An arginine juts from a helix of thymidylate kinase from Verrucomicrobiales, offering a binder both a positive charge and a long flank to lean on. This enzyme is our target, and the starting design is a 90-residue minibinder. All the structures and binding outcomes here come from computation, and none has been measured.

Target sequence: MSNDSKGKLIVIEGIDGTGKSTQARMLAEQLRSQGLQVKQSFEPTNGPWGSKLRASATSGRLSIEEELELFLKDRRQHVDELIQPTISSGGIVILDRYYFSTMAYQGARGIDPLEIRQANESFAPQPDLLLILDLPVDLALERVGVRDGQANEFEQRDSLQFCRDLFLSLQDEPFAKLVDASRDIDEVHRQIMENVTV

Starting binder: MKKKKRSKELEKKIEERVKIVSKFLGLIEARFDAIVQEAVKKLRKKYGKKYNSEEIVKLFDFQDEFTKLLGILRYELFEKIEKEAEEEEQ

Co-folded model of the target and the binder:
Amino acid sequence: MSNDSKGKLIVIEGIDGTGKSTQARMLAEQLRSQGLQVKQSFEPTNGPWGSKLRASATSGRLSIEEELELFLKDRRQHVDELIQPTISSGGIVILDRYYFSTMAYQGARGIDPLEIRQANESFAPQPDLLLILDLPVDLALERVGVRDGQANEFEQRDSLQFCRDLFLSLQDEPFAKLVDASRDIDEVHRQIMENVTV
Amino acid sequence: MKKKKRSKELEKKIEERVKIVSKFLGLIEARFDAIVQEAVKKLRKKYGKKYNSEEIVKLFDFQDEFTKLLGILRYELFEKIEKEAEEEEQ
Repeated sequence: MSNDSKGKLIVIEGIDGTGKSTQARMLAEQLRSQGLQVKQSFEPTNGPWGSKLRASATSGRLSIEEELELFLKDRRQHVDELIQPTISSGGIVILDRYYFSTMAYQGARGIDPLEIRQANESFAPQPDLLLILDLPVDLALERVGVRDGQANEFEQRDSLQFCRDLFLSLQDEPFAKLVDASRDIDEVHRQIMENVTV
Repeated sequence: MKKKKRSKELEKKIEERVKIVSKFLGLIEARFDAIVQEAVKKLRKKYGKKYNSEEIVKLFDFQDEFTKLLGILRYELFEKIEKEAEEEEQ
């Protein structure tokens, strides 16, 4: 009856509109109700580098190279200060987006996703469980309320399709589990709980 | 001001001011999170424990957006702190 089990990193990925943050909260509530130590977090964080990424997103002032550098700095601090200490103490981290998001979104802009992965995995622990919340792009766009008549609508669709395909390509990883996010919220949560072993 | 990079004294001043702002923003976020939790509890009591209504999802969406806006505000305030501290130096 030892409770000195190692901590776990559970990552939730998917394009916008899949309900990642809602599902992360529901998972955290469920695991905490079982008496587990759970920390929820997200990337980019509200640390100095992640906050700069968010502030710059509306201004468009960063080159792709500057964005990648900031993602790496933000993630390294996140790993050092929250993720690794929590896991080492036997806790569970539930993480809304991780370096797979960087592979997907910066990959859609022409950066080689494998190079992104290699740079991140030099310091960032692989998750024990990657939950891929999957949703067709058109349904995802409906859920986020993309406005009709936007000139860049087709570019947004193509970019999101690239990201979806990148996330789906990860389903063959031994730590990855695919979740059908087209179902209602309680059904998606049930799928997630079927894959979580603590 | 024609001094070289930041002196140790200037950096310490900036760090102290940044810590105060960060603590204050953290308290605001905690209070907002508690308000959201109370609202969710009331809605779940109204609709039943297993029901996650569209209203509850929207509250979670607002909580997420508020958290991200606090991050942007933190960045803007840190920039202002650095600028003001540098202007205070001769």

Mutations are always in the binder, and each round builds on, and is compared with, the best design so far.

## Round 1: Lys68Glu and Gly71Ser

In the binder's second helix, Lys68 rests against target Arg54, and Gly71 makes a backbone hydrogen bond to target Ser51. Mutating both gives a predicted loss, so the starting design stays.

The binder shifts, with Ser71 meeting Arg54 while Glu68 only grazes it. A side chain at position 71 may crowd a close approach, though either mutation could be responsible.

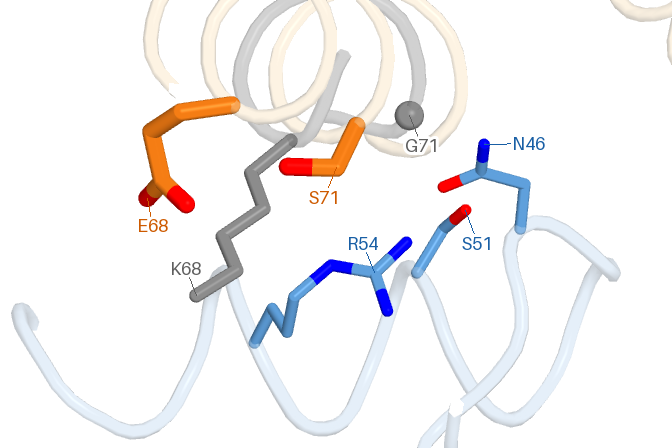
Gly71Ser and Lys68Glu, with old side chains in gray, new ones in orange, and target Asn46, Ser51 and Arg54 in blue. Dashes in these pictures mark polar contacts in a single prediction; the text goes by what most predictions agree on, which may be fewer bonds.

## Round 2: Gln63Trp

Gln63, also in the second helix, hydrogen-bonds to that jutting arginine, target Arg25. Tryptophan brings a predicted gain and is kept.

Trp63 lies against Arg25, plausibly because an aromatic face suits arginine's flat, charged tip. Binder Val57 and Asp61 pick up target Thr22, although binder Asp64 loses its salt bridge to Arg25.

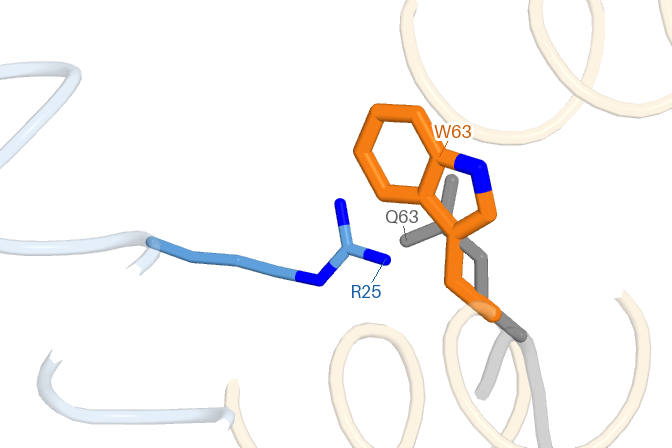
Gln63Trp beside target Arg25.

## Round 3: Ile72Lys and Arg74Ile

Farther along that helix, Ile72 sits against target Arg54 and Ala55, while Arg74 skims the target loop from Asn46 to Pro48. The result is a predicted loss, and both mutations are dropped.

In a shifted pose, Ile74 meets Asn46, but Lys72 finds no steady partner. Giving up Ile72's nonpolar contact may be part of the cost.

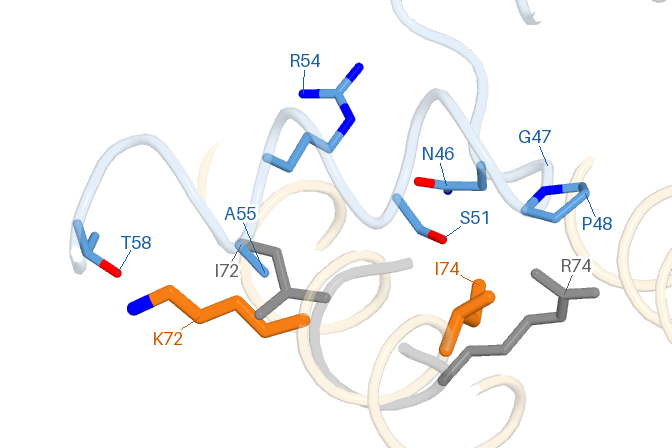
Arg74Ile and Ile72Lys near target Asn46, Pro48, Arg54 and Ala55.

## Round 4: Ser22Asp and Arg74Ser

Ser22, in the first helix, has no lasting target contact, and Arg74 still only skims the loop. Together the mutations yield a predicted gain and carry forward.

The binder repositions. Asp22 lies against target Pro48 and hydrogen-bonds to target Gln77, despite the nearby negative charge of target Glu81, while Ser74 makes little contact. Binder Val18 also reaches Pro48, and binder Glu29 bonds to target Asn46. Engaging the first helix probably helps, but neither mutation can claim the credit alone.

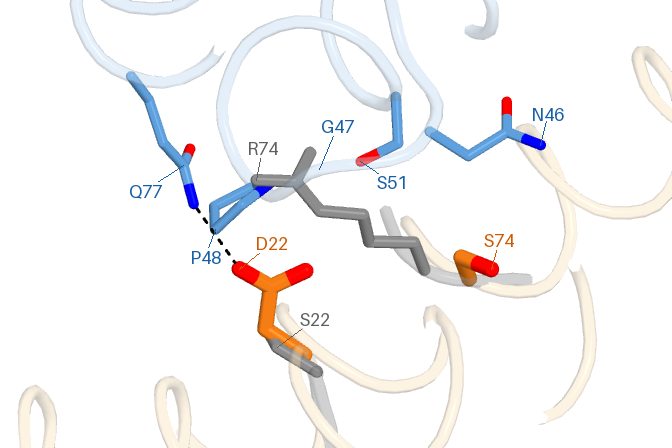
Ser22Asp and Arg74Ser near target Asn46, Pro48 and Gln77, with the old binder overlaid on the new pose.

## Round 5: Glu29Ile and Asp64Lys

Binder Glu29 holds that new hydrogen bond to target Asn46, and Asp64 lightly brushes target Ser21 and Arg25. A large predicted loss rules this pair out.

The binder can no longer be placed with confidence, so there are no contacts to interpret. Isoleucine cannot supply the side-chain hydrogen bond, and lysine might repel Arg25, but both explanations are guesses.

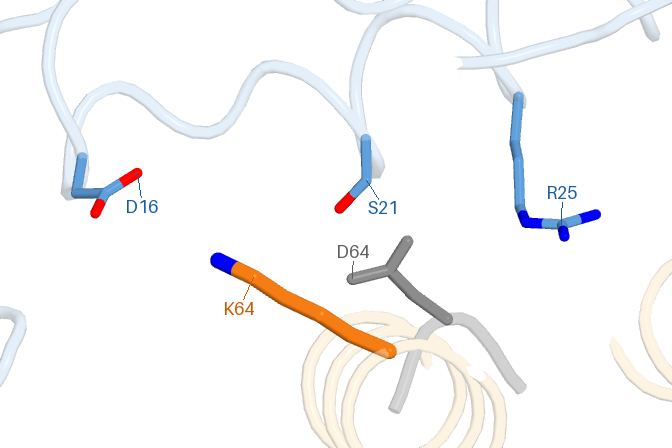
Asp64Lys with target Asp16, Ser21 and Arg25.

## Round 6: Phe78Ile

Phe78, late in the second helix, covers target Gly47 and Pro48. With isoleucine the prediction is essentially unchanged, and phenylalanine stays.

Ile78 still rests on Pro48, suggesting that a nonpolar side chain can serve here without a ring.

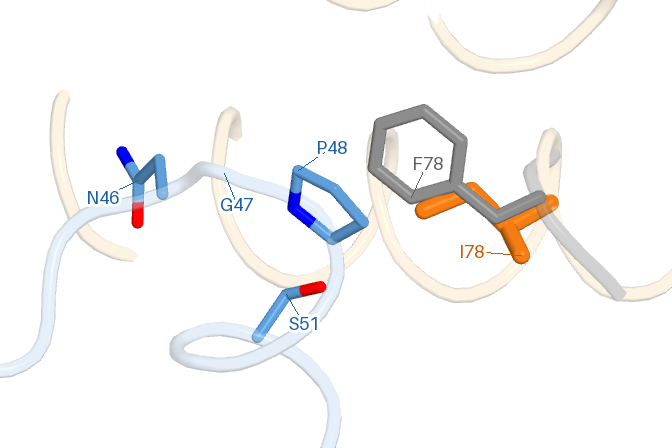
Phe78Ile beside target Asn46, Gly47, Pro48 and Ser51.

## Round 7: Trp63Glu

In the current pose, Trp63 makes only glancing contact with target Arg25. Glutamate produces a predicted gain and joins the best design so far.

Glu63 forms a salt bridge with Arg25. Binder Val36 and Val40 settle against the same arginine, and binder Tyr51 meets target Met26. A complementary charge seems to serve better than a bulky ring that has drifted away.

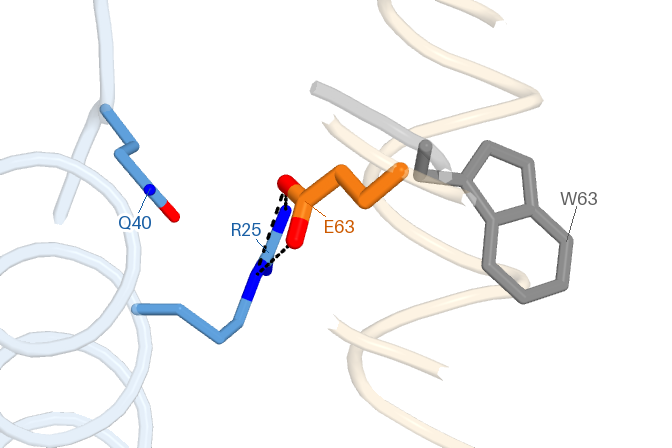
Trp63Glu with target Arg25 and Gln40.

## Round 8: Tyr51Lys

From the binder's loop, Tyr51 nestles against target Met26, Ile185 and His189. It also hydrogen-bonds to target Glu29 and makes a backbone hydrogen bond to target Asp186. Swapping in lysine leads to a predicted loss, so tyrosine remains.

Lys51 merely grazes Asp186. Even with acidic neighbors available, a flexible positive side chain apparently cannot replace the ring and its hydroxyl.

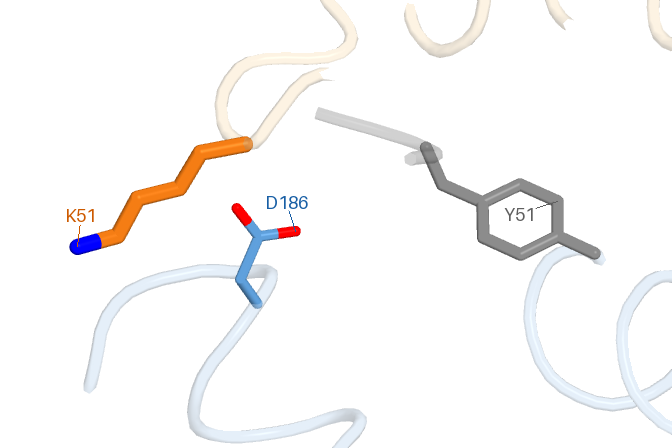
Tyr51Lys near target Asp186, with the old binder overlaid on the new pose.

## Round 9: Thr67Asn and Phe78Asn

Second-helix Thr67 touches target Phe42 and has a backbone hydrogen bond to target Asn46, while Phe78 covers target Gly47 and Pro48. This combination is a predicted loss and is set aside.

Asn67 preserves threonine's contacts, but Asn78 hardly reaches Pro48. That casts suspicion on position 78, though this round cannot separate the mutations.

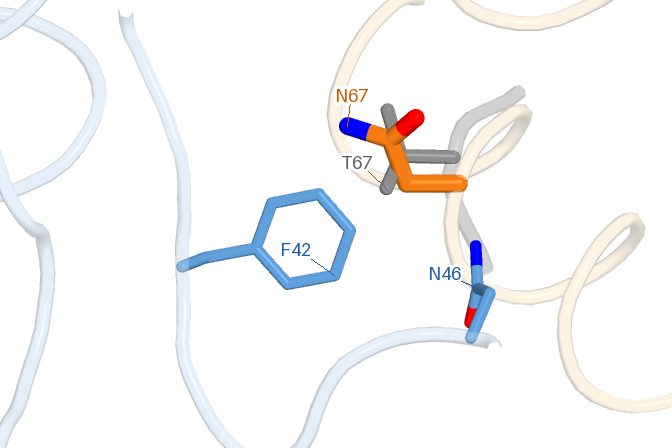
Thr67Asn beside target Phe42 and Asn46.

## Round 10: Asp22Glu

Asp22 touches target Pro48 and bonds to target Gln77, close to target Glu81. Lengthening it by one carbon causes a predicted loss, and aspartate is retained.

Glu22 has the same partners, so its own contacts do not explain the result. Elsewhere, binder Gln37 and Val40 lose their packing against target Arg32 and Arg25, respectively, which may matter.

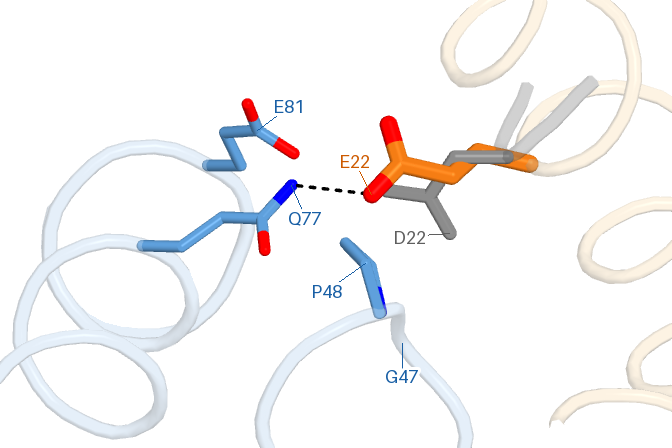
Asp22Glu with target Pro48, Gln77 and Glu81.

## Round 11: Phe78Asn

This time the ring over target Gly47 and Pro48 becomes asparagine with no accompanying mutation. The predicted loss is large, and Phe78 stays.

Asn78 has only a faint contact with the loop, the pose shifts, and binder Asp33, Val36 and Val40 let go of target Arg25. Since isoleucine is tolerated, nonpolar bulk is probably what counts. The milder loss in round 9 suggests that Thr67Asn cushions the change.

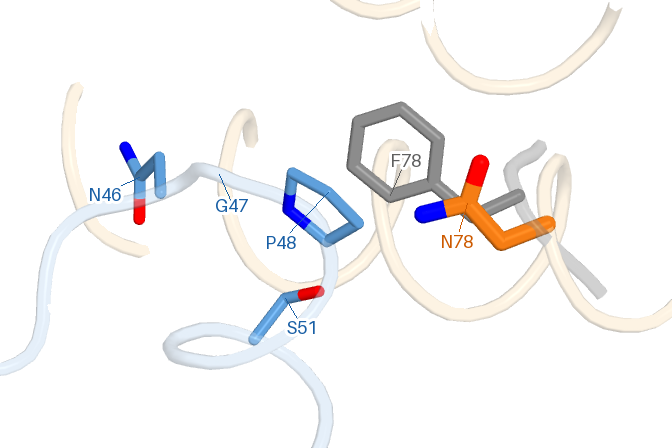
Phe78Asn near target Asn46, Gly47, Pro48 and Ser51.

## Round 12: Ala34Gly and Phe78Asn

First-helix Ala34, which has no steady target contact, changes along with the loop-covering Phe78. Again a large predicted loss follows, and neither mutation is kept.

Gly34 finds no partner, and Asn78 scarcely touches target Pro48. Glycine can destabilize a helix, but Phe78Asn alone is enough for a loss of this size.

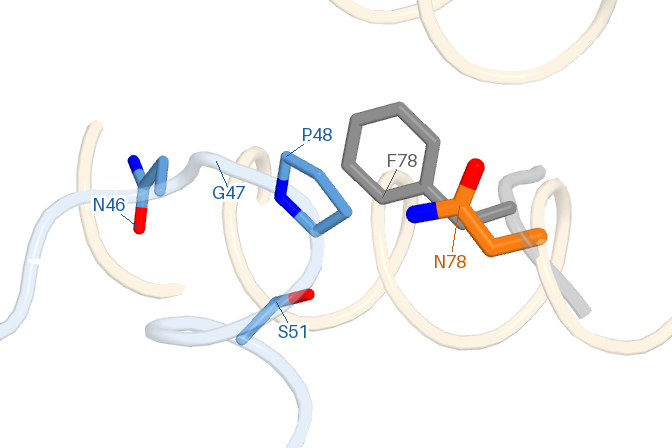
Phe78Asn in the double mutant, with target Gly47, Pro48 and Ser51.

## Round 13: Val36Pro and Asp64Met

Val36, in the first helix, leans on target Arg25, and Asp64 now hydrogen-bonds to target Ser21. The pair is discarded after a large predicted loss.

No reliable pose emerges. Proline may disrupt the helix, and methionine cannot reproduce aspartate's hydrogen bond, but their shares of the damage are unknown.

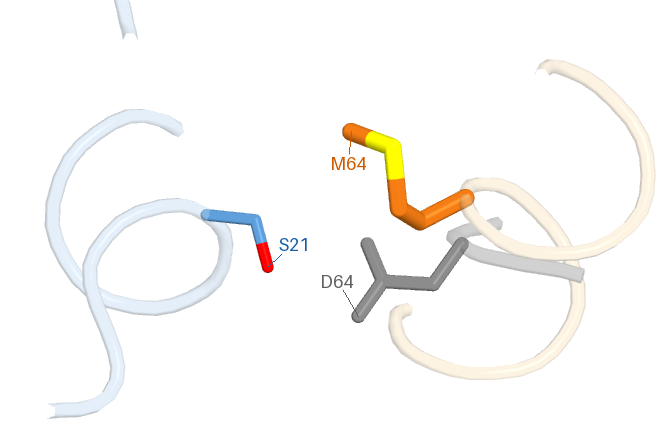
Asp64Met beside target Ser21.

## Round 14: Asp33Phe

From the first helix, Asp33 forms salt bridges with target Arg25 and Arg32. Phenylalanine comes out as a predicted loss, leaving aspartate in place.

Phe33 finds target Phe42, but the salt bridges vanish, and binder Val36 and Val40 slip off Arg25. The aromatic contact seems a poor trade for charge pairing.

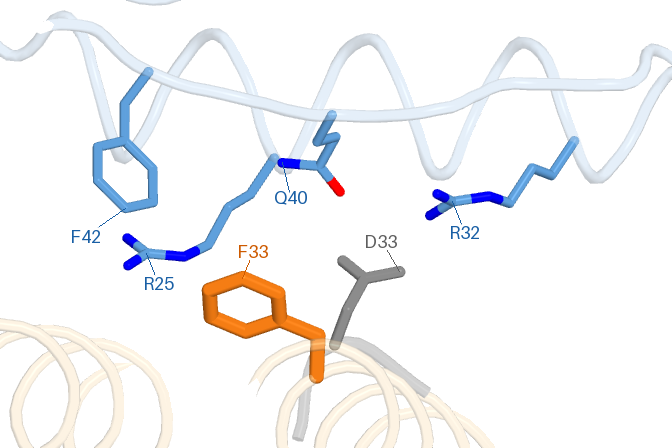
Asp33Phe among target Arg25, Arg32, Gln40 and Phe42.

## Round 15: Gln37Lys

One helical turn along, Gln37 lies against target Glu29 and Arg32, hydrogen-bonding to the latter. Lysine incurs a large predicted loss and is rejected.

Lys37 puts a positive charge beside Arg32, and binder Asp33 loses its salt bridges. Repulsion likely unsettles the surrounding network.

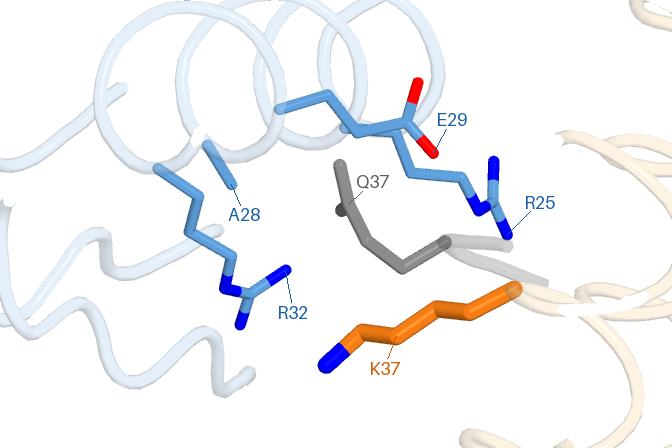
Gln37Lys near target Arg25, Glu29 and Arg32.

## Round 16: Tyr51Lys and Phe78Asn

These mutations replace the binder's ring against target Met26, Ile185 and His189, and its ring over target Gly47 and Pro48. They amount to a large predicted loss, so both rings stay.

Neither new residue holds a steady contact. The binder shifts, and its Val18 and Asp22 lose their respective links to target Pro48 and Gln77. Each mutation is also unfavorable alone, which suggests that both positions act as anchors.

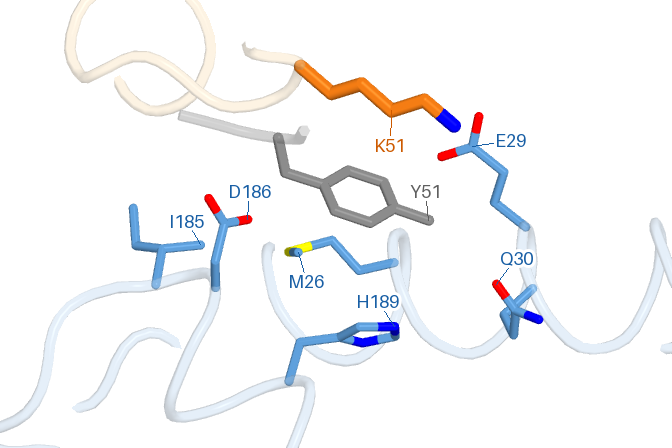
Tyr51Lys with target Met26, Glu29, Ile185, Asp186 and His189.

## What this target wants

The best design overall carries Ser22Asp, Gln63Glu and Arg74Ser. It shows a large predicted gain over the start and has a confidently modelled interface.

Final binder: MKKKKRSKELEKKIEERVKIVDKFLGLIEARFDAIVQEAVKKLRKKYGKKYNSEEIVKLFDFEDEFTKLLGILSYELFEKIEKEAEEEEQ

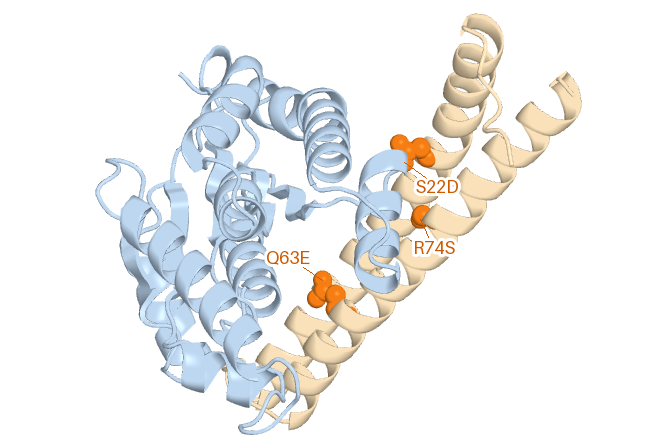
The final complex, with the target in pale blue, the binder in pale orange, and side chains that differ from the start as orange spheres.

Around target Arg25 and Arg32, the predictions favor acidic side chains at binder positions 33 and 63 and a neutral hydrogen-bonding one at 37, with Val36 and Val40 lining Arg25. They also favor tyrosine at binder position 51, against target Met26, Ile185 and His189.

At target Pro48, they favor a sizable nonpolar residue at binder position 78, either phenylalanine or isoleucine. Nearby, aspartate fares better than glutamate at binder position 22, though its gain over serine is seen only together with Arg74Ser.

The predictions argue against a positive charge beside target Arg32, a ring in place of binder Asp33, lysine at position 51 and asparagine at 78. With less certainty, since the evidence comes from paired mutations, they also discourage proline in the first helix and removing the binder's hydrogen-bonding acids at 29 and 64.